The target was archease, a bacterial member of a protein family known for assisting RNA ligation. The site on it combined helices, strands and loops, and offered a surface rich in acidic side chains, with exposed tyrosines among them. The binder was a helical miniprotein of 80 residues.

Target sequence: MLKHNAGFKELEHTADVALEVWGPTMESLLEQAAKGMYSITQTELQEQKRTQMEIHLEALDLEGLLVDFLNELLYLGESQRLAFDEYKITVNDKNLSAIITGAPVKRQVKEIKAVTYHNLNIHKTENGLLVRIVFDV

Starting binder sequence: SEEQKAYELKRLIKKIRKALRELQESNDIKEKEELLEKIIHLYDKFKSIQETYDDKAYKEVAKRLKWRIKIQMKRLKKQQ

A model of the two together, with the target as the first chain:
Amino acid sequence: MLKHNAGFKELEHTADVALEVWGPTMESLLEQAAKGMYSITQTELQEQKRTQMEIHLEALDLEGLLVDFLNELLYLGESQRLAFDEYKITVNDKNLSAIITGAPVKRQVKEIKAVTYHNLNIHKTENGLLVRIVFDV
Amino acid sequence: SEEQKAYELKRLIKKIRKALRELQESNDIKEKEELLEKIIHLYDKFKSIQETYDDKAYKEVAKRLKWRIKIQMKRLKKQQ
Repeated sequence: MLKHNAGFKELEHTADVALEVWGPTMESLLEQAAKGMYSITQTELQEQKRTQMEIHLEALDLEGLLVDFLNELLYLGESQRLAFDEYKITVNDKNLSAIITGAPVKRQVKEIKAVTYHNLNIHKTENGLLVRIVFDV
Repeated sequence: SEEQKAYELKRLIKKIRKALRELQESNDIKEKEELLEKIIHLYDKFKSIQETYDDKAYKEVAKRLKWRIKIQMKRLKKQQ
């Protein structure tokens, strides 16, 4: 197993739904955060009607960029019933540019109402970047 | 001028986003209520200018800001 791989896991024994997300880069952290969010909701995509979109975001800090990125995904899910499974992300300072690819939602088991700032702190560990994200469900 | 509208739209977006974050980070219901009132006022001003500015990108920003405001209104109501 590679020491600097990226991933996520849902945190157990919490009153809220939370993820722990890690990755060697901010780009990989953002991708794993998105995948983790869709894992929580158990979102399945249609096999057809692939849609590609661009996202451009600017935030005050990296935590804001993370929250804004996930909020954009939630917004697209609510407004257009879209979800995404392919990500090409570039972060430069506090600016994000991404090409995301997905499809209409086929099935979703659980809803996320909001991404919160609760104890949100992106920090460096020996194995890369680490963050815990709390969702309102 | 159209340049002045674009400048003001960008300025208001930054203010609204900053206030939305301050609202989410606050632990004081009174402070949250005051911030929400400020955000709604700023949003109304943004919409009044945006409706006179022919740029579909700002229409999309307006939809996203309205969505975020609605979420925070619902969350604040639950806390009361």

All the structures here were computed rather than measured, so every effect on binding should be read as a prediction.

At the start, the binder met the target with its first and third helices. The first lay by the target's Asp61, Val115 and Tyr117. The third ran along the helical stretch from the target's Asp68 to Glu78 and reached toward its Lys113 and Asp136. Each design made one mutation in the best binder so far, which I will call the reference. Mutations always refer to the binder.

We begin in the third helix with Arg64→Ile. The arginine had rested against the target's Glu72 and Tyr75 and formed a salt bridge with that glutamate. The result was a large predicted loss. Isoleucine still touched Tyr75 but no longer engaged Glu72, and a new salt bridge elsewhere, from binder Lys14 to target Glu58, did not make up the difference. Arginine can lay its long chain against a ring while its tip pairs with an acid, and isoleucine probably did only half of that job.

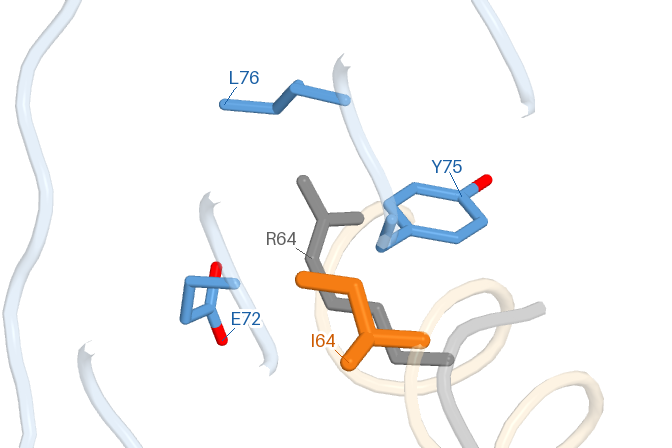
Arg64→Ile beside the target's Glu72, Tyr75 and Leu76, with the old side chain in gray, the new one in orange and target residues in blue. Only one of the repeated predictions is pictured each time, with dashes for its possible hydrogen bonds; the description keeps to bonds found in a majority of the models.

One turn along came Trp67→Phe. The tryptophan had nestled among the target's Asn71, Leu74, Tyr75 and Glu78, donating a hydrogen bond to Glu78. Predicted affinity fell. Phenylalanine lay against Leu74, Tyr75 and Glu78, and binder Lys63 settled onto the same tyrosine, but the Asn71 contact and the hydrogen bond were gone. The smaller ring has no NH to donate, which likely mattered in a patch with polar edges.

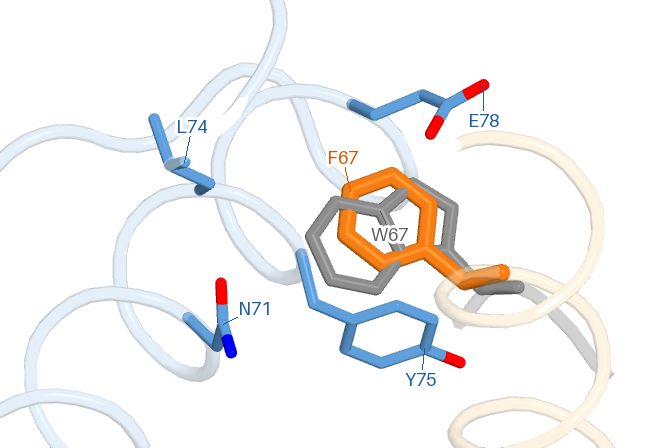
Trp67→Phe among the target's Asn71, Leu74, Tyr75 and Glu78.

In the first helix, Glu25→Lys reversed the charge of a residue that had leaned on the target's Tyr117. This design brought a predicted loss. Lysine leaned on the same ring, so the contacts did not explain the result. Adding positive charge against an acidic site was evidently no guarantee of a predicted gain.

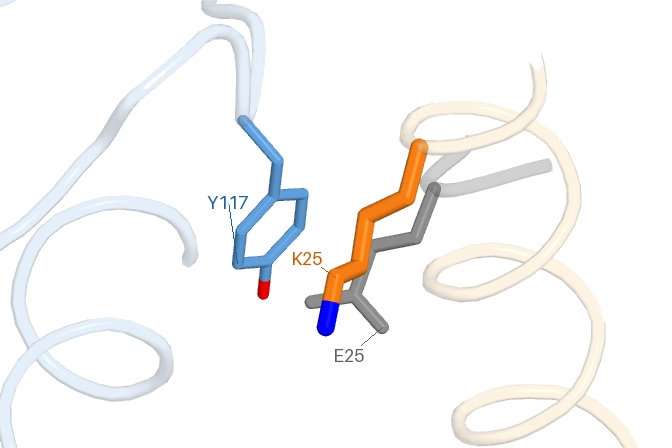
Glu25→Lys next to the target's Tyr117.

Back in the third helix, Lys63→His changed a residue that had only grazed the target's Tyr75. Predicted affinity fell sharply. Histidine made equally marginal contact, while over in the first helix, binder Gln24 lost its hydrogen bond to the backbone of target Val115. That distant change may have reflected a shift in how the binder sat.

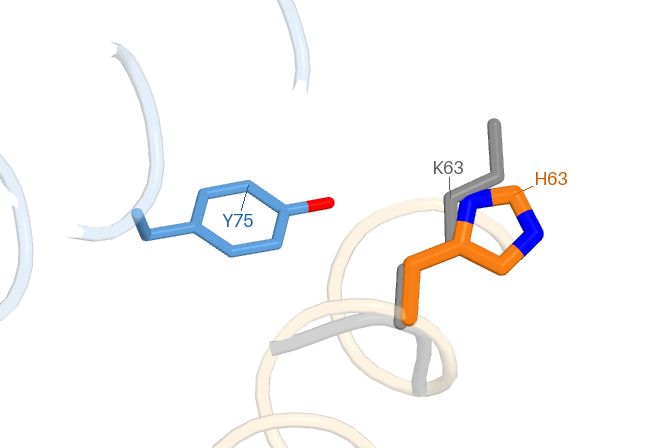
Lys63→His near the target's Tyr75.

Lys63→Arg replaced the same lysine, with its light touch on the target's Tyr75, while preserving the positive charge. It too produced a large predicted loss. Arginine hardly met the tyrosine, and the bond from binder Gln24 to target Val115 disappeared again. Charge alone therefore could not account for the preference for lysine. Both bulkier replacements may have disturbed the pose, though the local contacts did not show how.

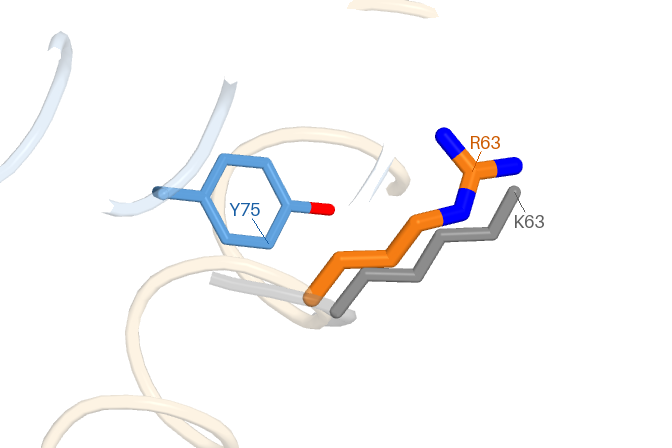
Lys63→Arg near the target's Tyr75.

Farther down that helix, Arg75→Glu altered the binder's salt-bridge partner for the target's Asp136. The predicted loss was large. Glutamate sat against Asp136, putting negative charges side by side. The likely cost was twofold, since an attraction had been removed and a repulsion put in its place.

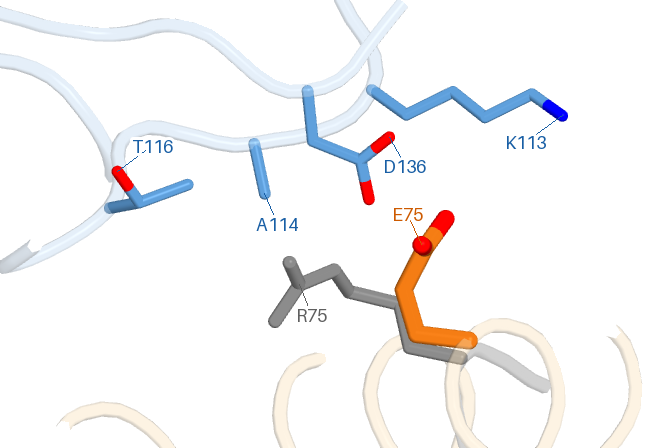
Arg75→Glu with the target's Lys113, Ala114, Thr116 and Asp136.

Next was Ile71→Arg, in the third helix, where isoleucine had just brushed the target's Lys113 and Ala114. Predicted affinity was essentially unchanged, and the reference stayed. Yet the arginine formed a salt bridge with target Glu78, hydrogen-bonded to the backbone of Ile112 and Lys113, and lay against Lys113. Binder Arg75 also picked up contact with target Ala114. Perhaps the price of immobilizing a flexible side chain and stripping away its water offset these additions. A busier interface did not by itself mean tighter predicted binding.

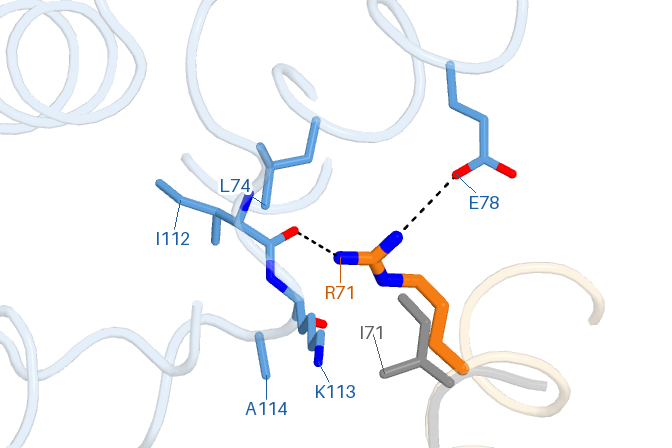
Ile71→Arg with the target's Leu74, Glu78, Ile112, Lys113 and Ala114.

Glu25→His returned to the first-helix glutamate that rested on the target's Tyr117. Here predicted affinity dropped steeply. The complex could not be modeled with confidence, so there were no trustworthy new contacts to interpret. Both lysine and histidine removed a negative charge, which may have mattered to the binder's own helix, but the cause remained unclear.

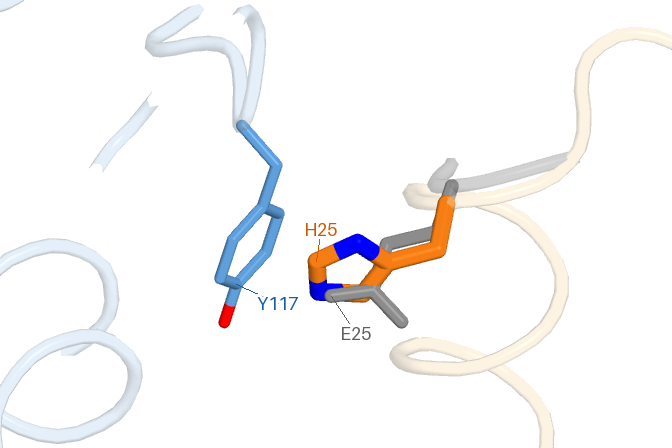
Glu25→His, laid onto the earlier design's pose, beside the target's Tyr117.

With Arg64→Glu, an acid replaced the third-helix arginine that had paired with the target's Glu72 and lain on its Tyr75. A large predicted loss followed. This design also lacked a reliable pose. Glutamate would presumably have repelled Glu72, and together with the isoleucine result, that suggested a need for positive charge at this position.

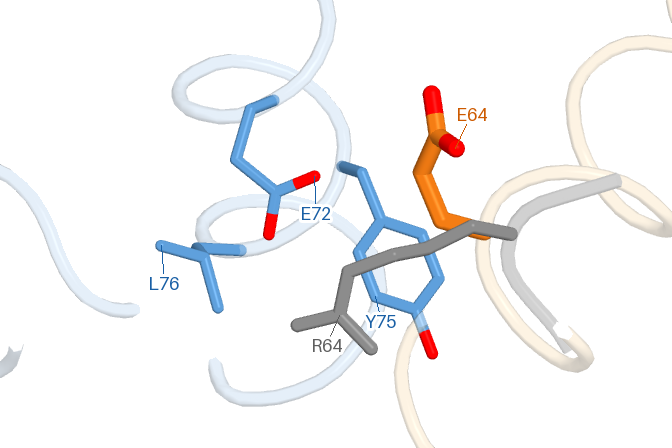
Arg64→Glu by the target's Glu72, Tyr75 and Leu76.

Arg21→Gln, in the first helix, changed a residue that linked separate target loops, through a salt bridge to Asp61 and contact with Tyr117. Predicted affinity fell a long way. The binder's placement became uncertain, leaving no dependable contacts to read. Glutamine is shorter and neutral, so losing the charge pair with Asp61 was a plausible cause.

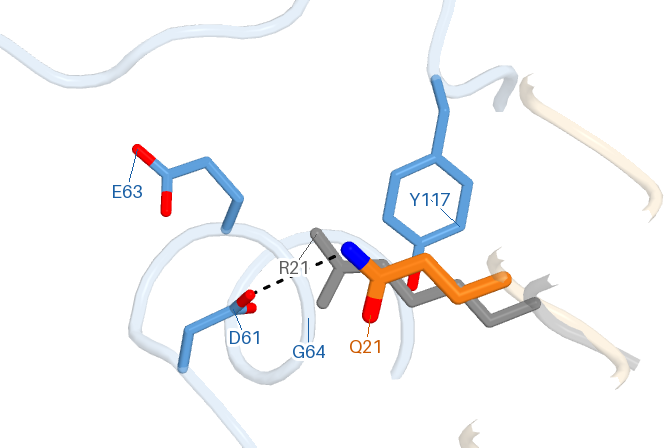
Arg21→Gln with the target's Asp61, Glu63, Gly64 and Tyr117.

Near the end of the third helix, Lys78→Arg replaced a lysine that had sat close to another positive charge, the target's Lys113. Predicted affinity rose, and this design became the reference. The arginine formed a salt bridge with target Asp136, already the partner of binder Arg75. Its longer reach and broad guanidinium tip probably let it find an acid that the lysine had missed.

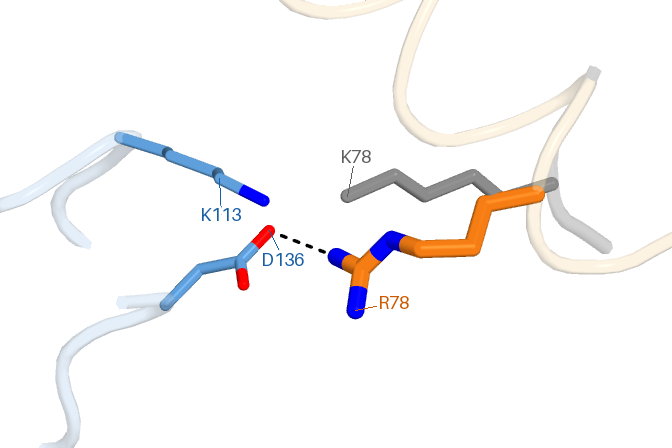
Lys78→Arg with the target's Lys113 and Asp136.

With Arg78 carried forward, Arg17→His changed a first-helix residue that had made only glancing contact with the target's Glu58. The outcome was a predicted loss. Histidine held no consistent contact with the target. Being short and mostly uncharged, it was probably less able to reach or attract the nearby acids.

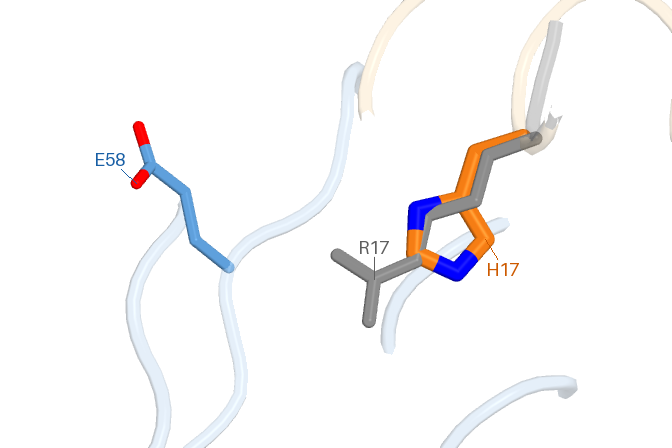
Arg17→His near the target's Glu58.

Trp67→Phe then came up again, now in the Arg78 background. In this reference, the tryptophan touched the target's Asn71, Leu74 and Tyr75 and hydrogen-bonded to its Glu78. Predicted affinity fell, as it had before. Phenylalanine contacted Leu74, Tyr75 and Glu78 but gave up Asn71 and the hydrogen bond, while binder Arg75 pressed against target Asp136. Seeing the same pattern in both backgrounds strengthened the inference that tryptophan's size, its donor group, or both suited this patch.

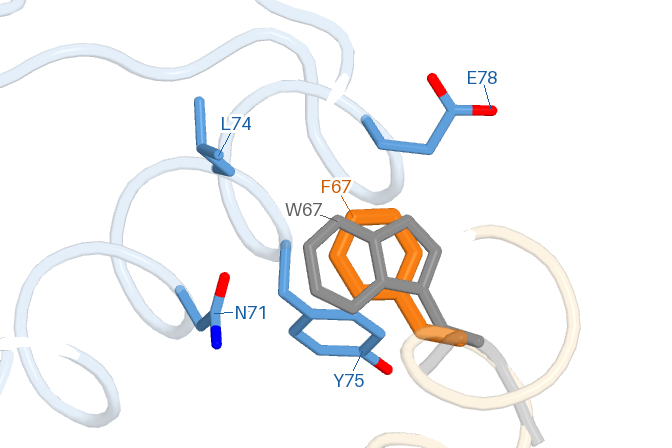
Trp67→Phe in the Arg78 background, with the target's Asn71, Leu74, Tyr75 and Glu78.

Arg21→His revisited the first-helix arginine that paired with the target's Asp61 and rested on its Tyr117. It gave a large predicted loss. Histidine kept the tyrosine contact but formed no salt bridge. Since glutamine had also fared badly, the simplest reading was that this position needed a long, positively charged side chain, and that touching the ring was not enough.

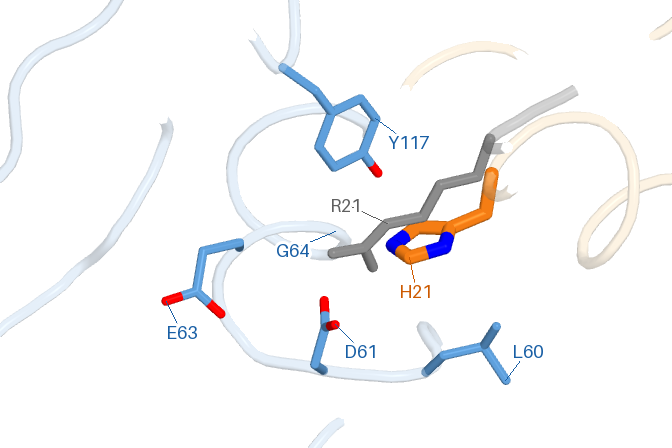
Arg21→His with the target's Leu60, Asp61, Glu63, Gly64 and Tyr117.

A turn earlier in that helix, Arg17→Lys exchanged one basic residue for another, where arginine had scarcely reached the target's Glu58. This was a predicted gain, and the design took over as the reference. Lysine hydrogen-bonded to the backbone of Glu58 and formed a salt bridge with target Asp68, although binder Glu25 lost its contact with target Tyr117. Lysine retained the charge and most of the reach that histidine lacked, and its compact tip may have fitted between these partners better than arginine's.

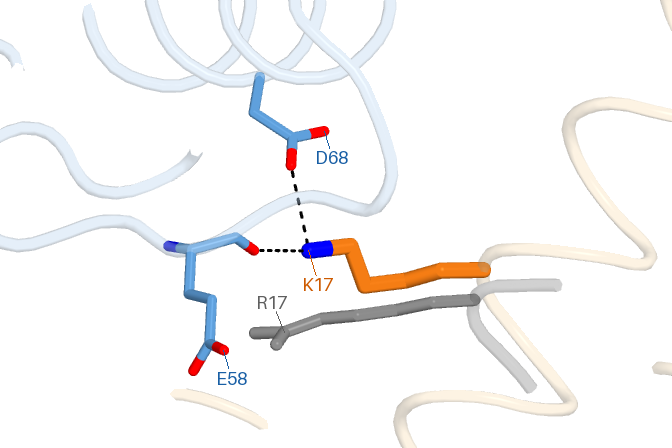
Arg17→Lys with the target's Glu58 and Asp68.

On the binder carrying Lys17 and Arg78, Lys14→Arg changed a first-helix residue with no persistent target contact. Predicted affinity held about level, so the mutation was not kept. Arginine found no lasting partner either. With the charge preserved and neither side chain engaged, there was probably little for the swap to alter.

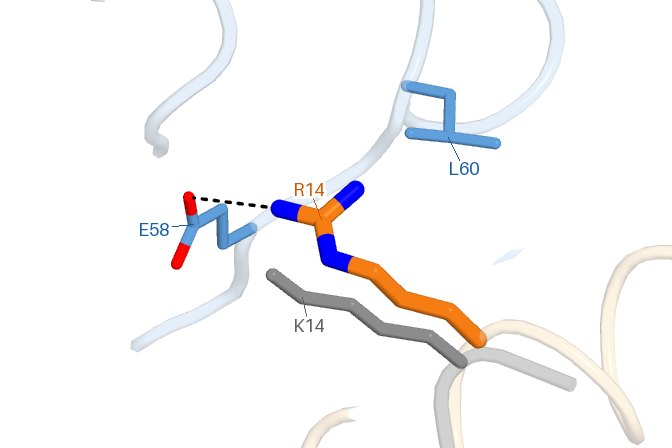
Lys14→Arg near the target's Glu58 and Leu60.

The best design overall therefore combined Arg17→Lys and Lys78→Arg. It showed a predicted gain over the starting binder, and its interface was modeled with confidence.

Final binder sequence: SEEQKAYELKRLIKKIKKALRELQESNDIKEKEELLEKIIHLYDKFKSIQETYDDKAYKEVAKRLKWRIKIQMKRLKRQQ

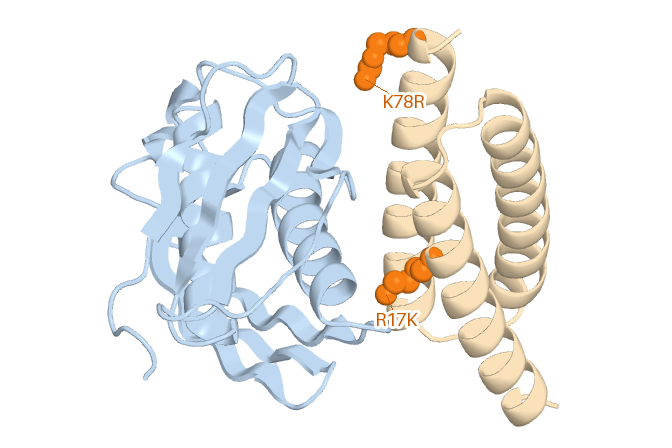
The whole final complex, with the target in pale blue, the binder in pale orange and the side chains that differ from the start as orange spheres.

So what did this target want from a binder? The predictions favored positive side chains placed to meet particular acids. In the first helix, that meant Lys17 reaching the target's Asp68 and the backbone of its Glu58, and Arg21 spanning its Asp61 and Tyr117. In the third, it meant Arg64 on the target's Glu72 and Tyr75, with Arg75 and Arg78 sharing its Asp136, even though Arg78 remained near the target's Lys113 in the final model. Binder Arg68 also paired with target Asp68, and binder Gln24 rested on target Tyr117, but neither was mutated, so their contributions went untested.

Amid those charges, the predictions favored tryptophan at binder position 67, a broad ring that covered the target's Asn71, Leu74 and Tyr75 and donated a hydrogen bond to its Glu78. They also favored keeping binder Glu25 and Lys63, for reasons the contacts left unresolved.

The changes they disfavored were acids at binder positions 64 and 75, shorter neutral residues at 17, 21 and 64, and a smaller ring at 67. Arginine at 14 or 71 brought no predicted gain. Nor were lysine and arginine interchangeable, since the predictions preferred lysine at 17 and 63 and arginine at 78.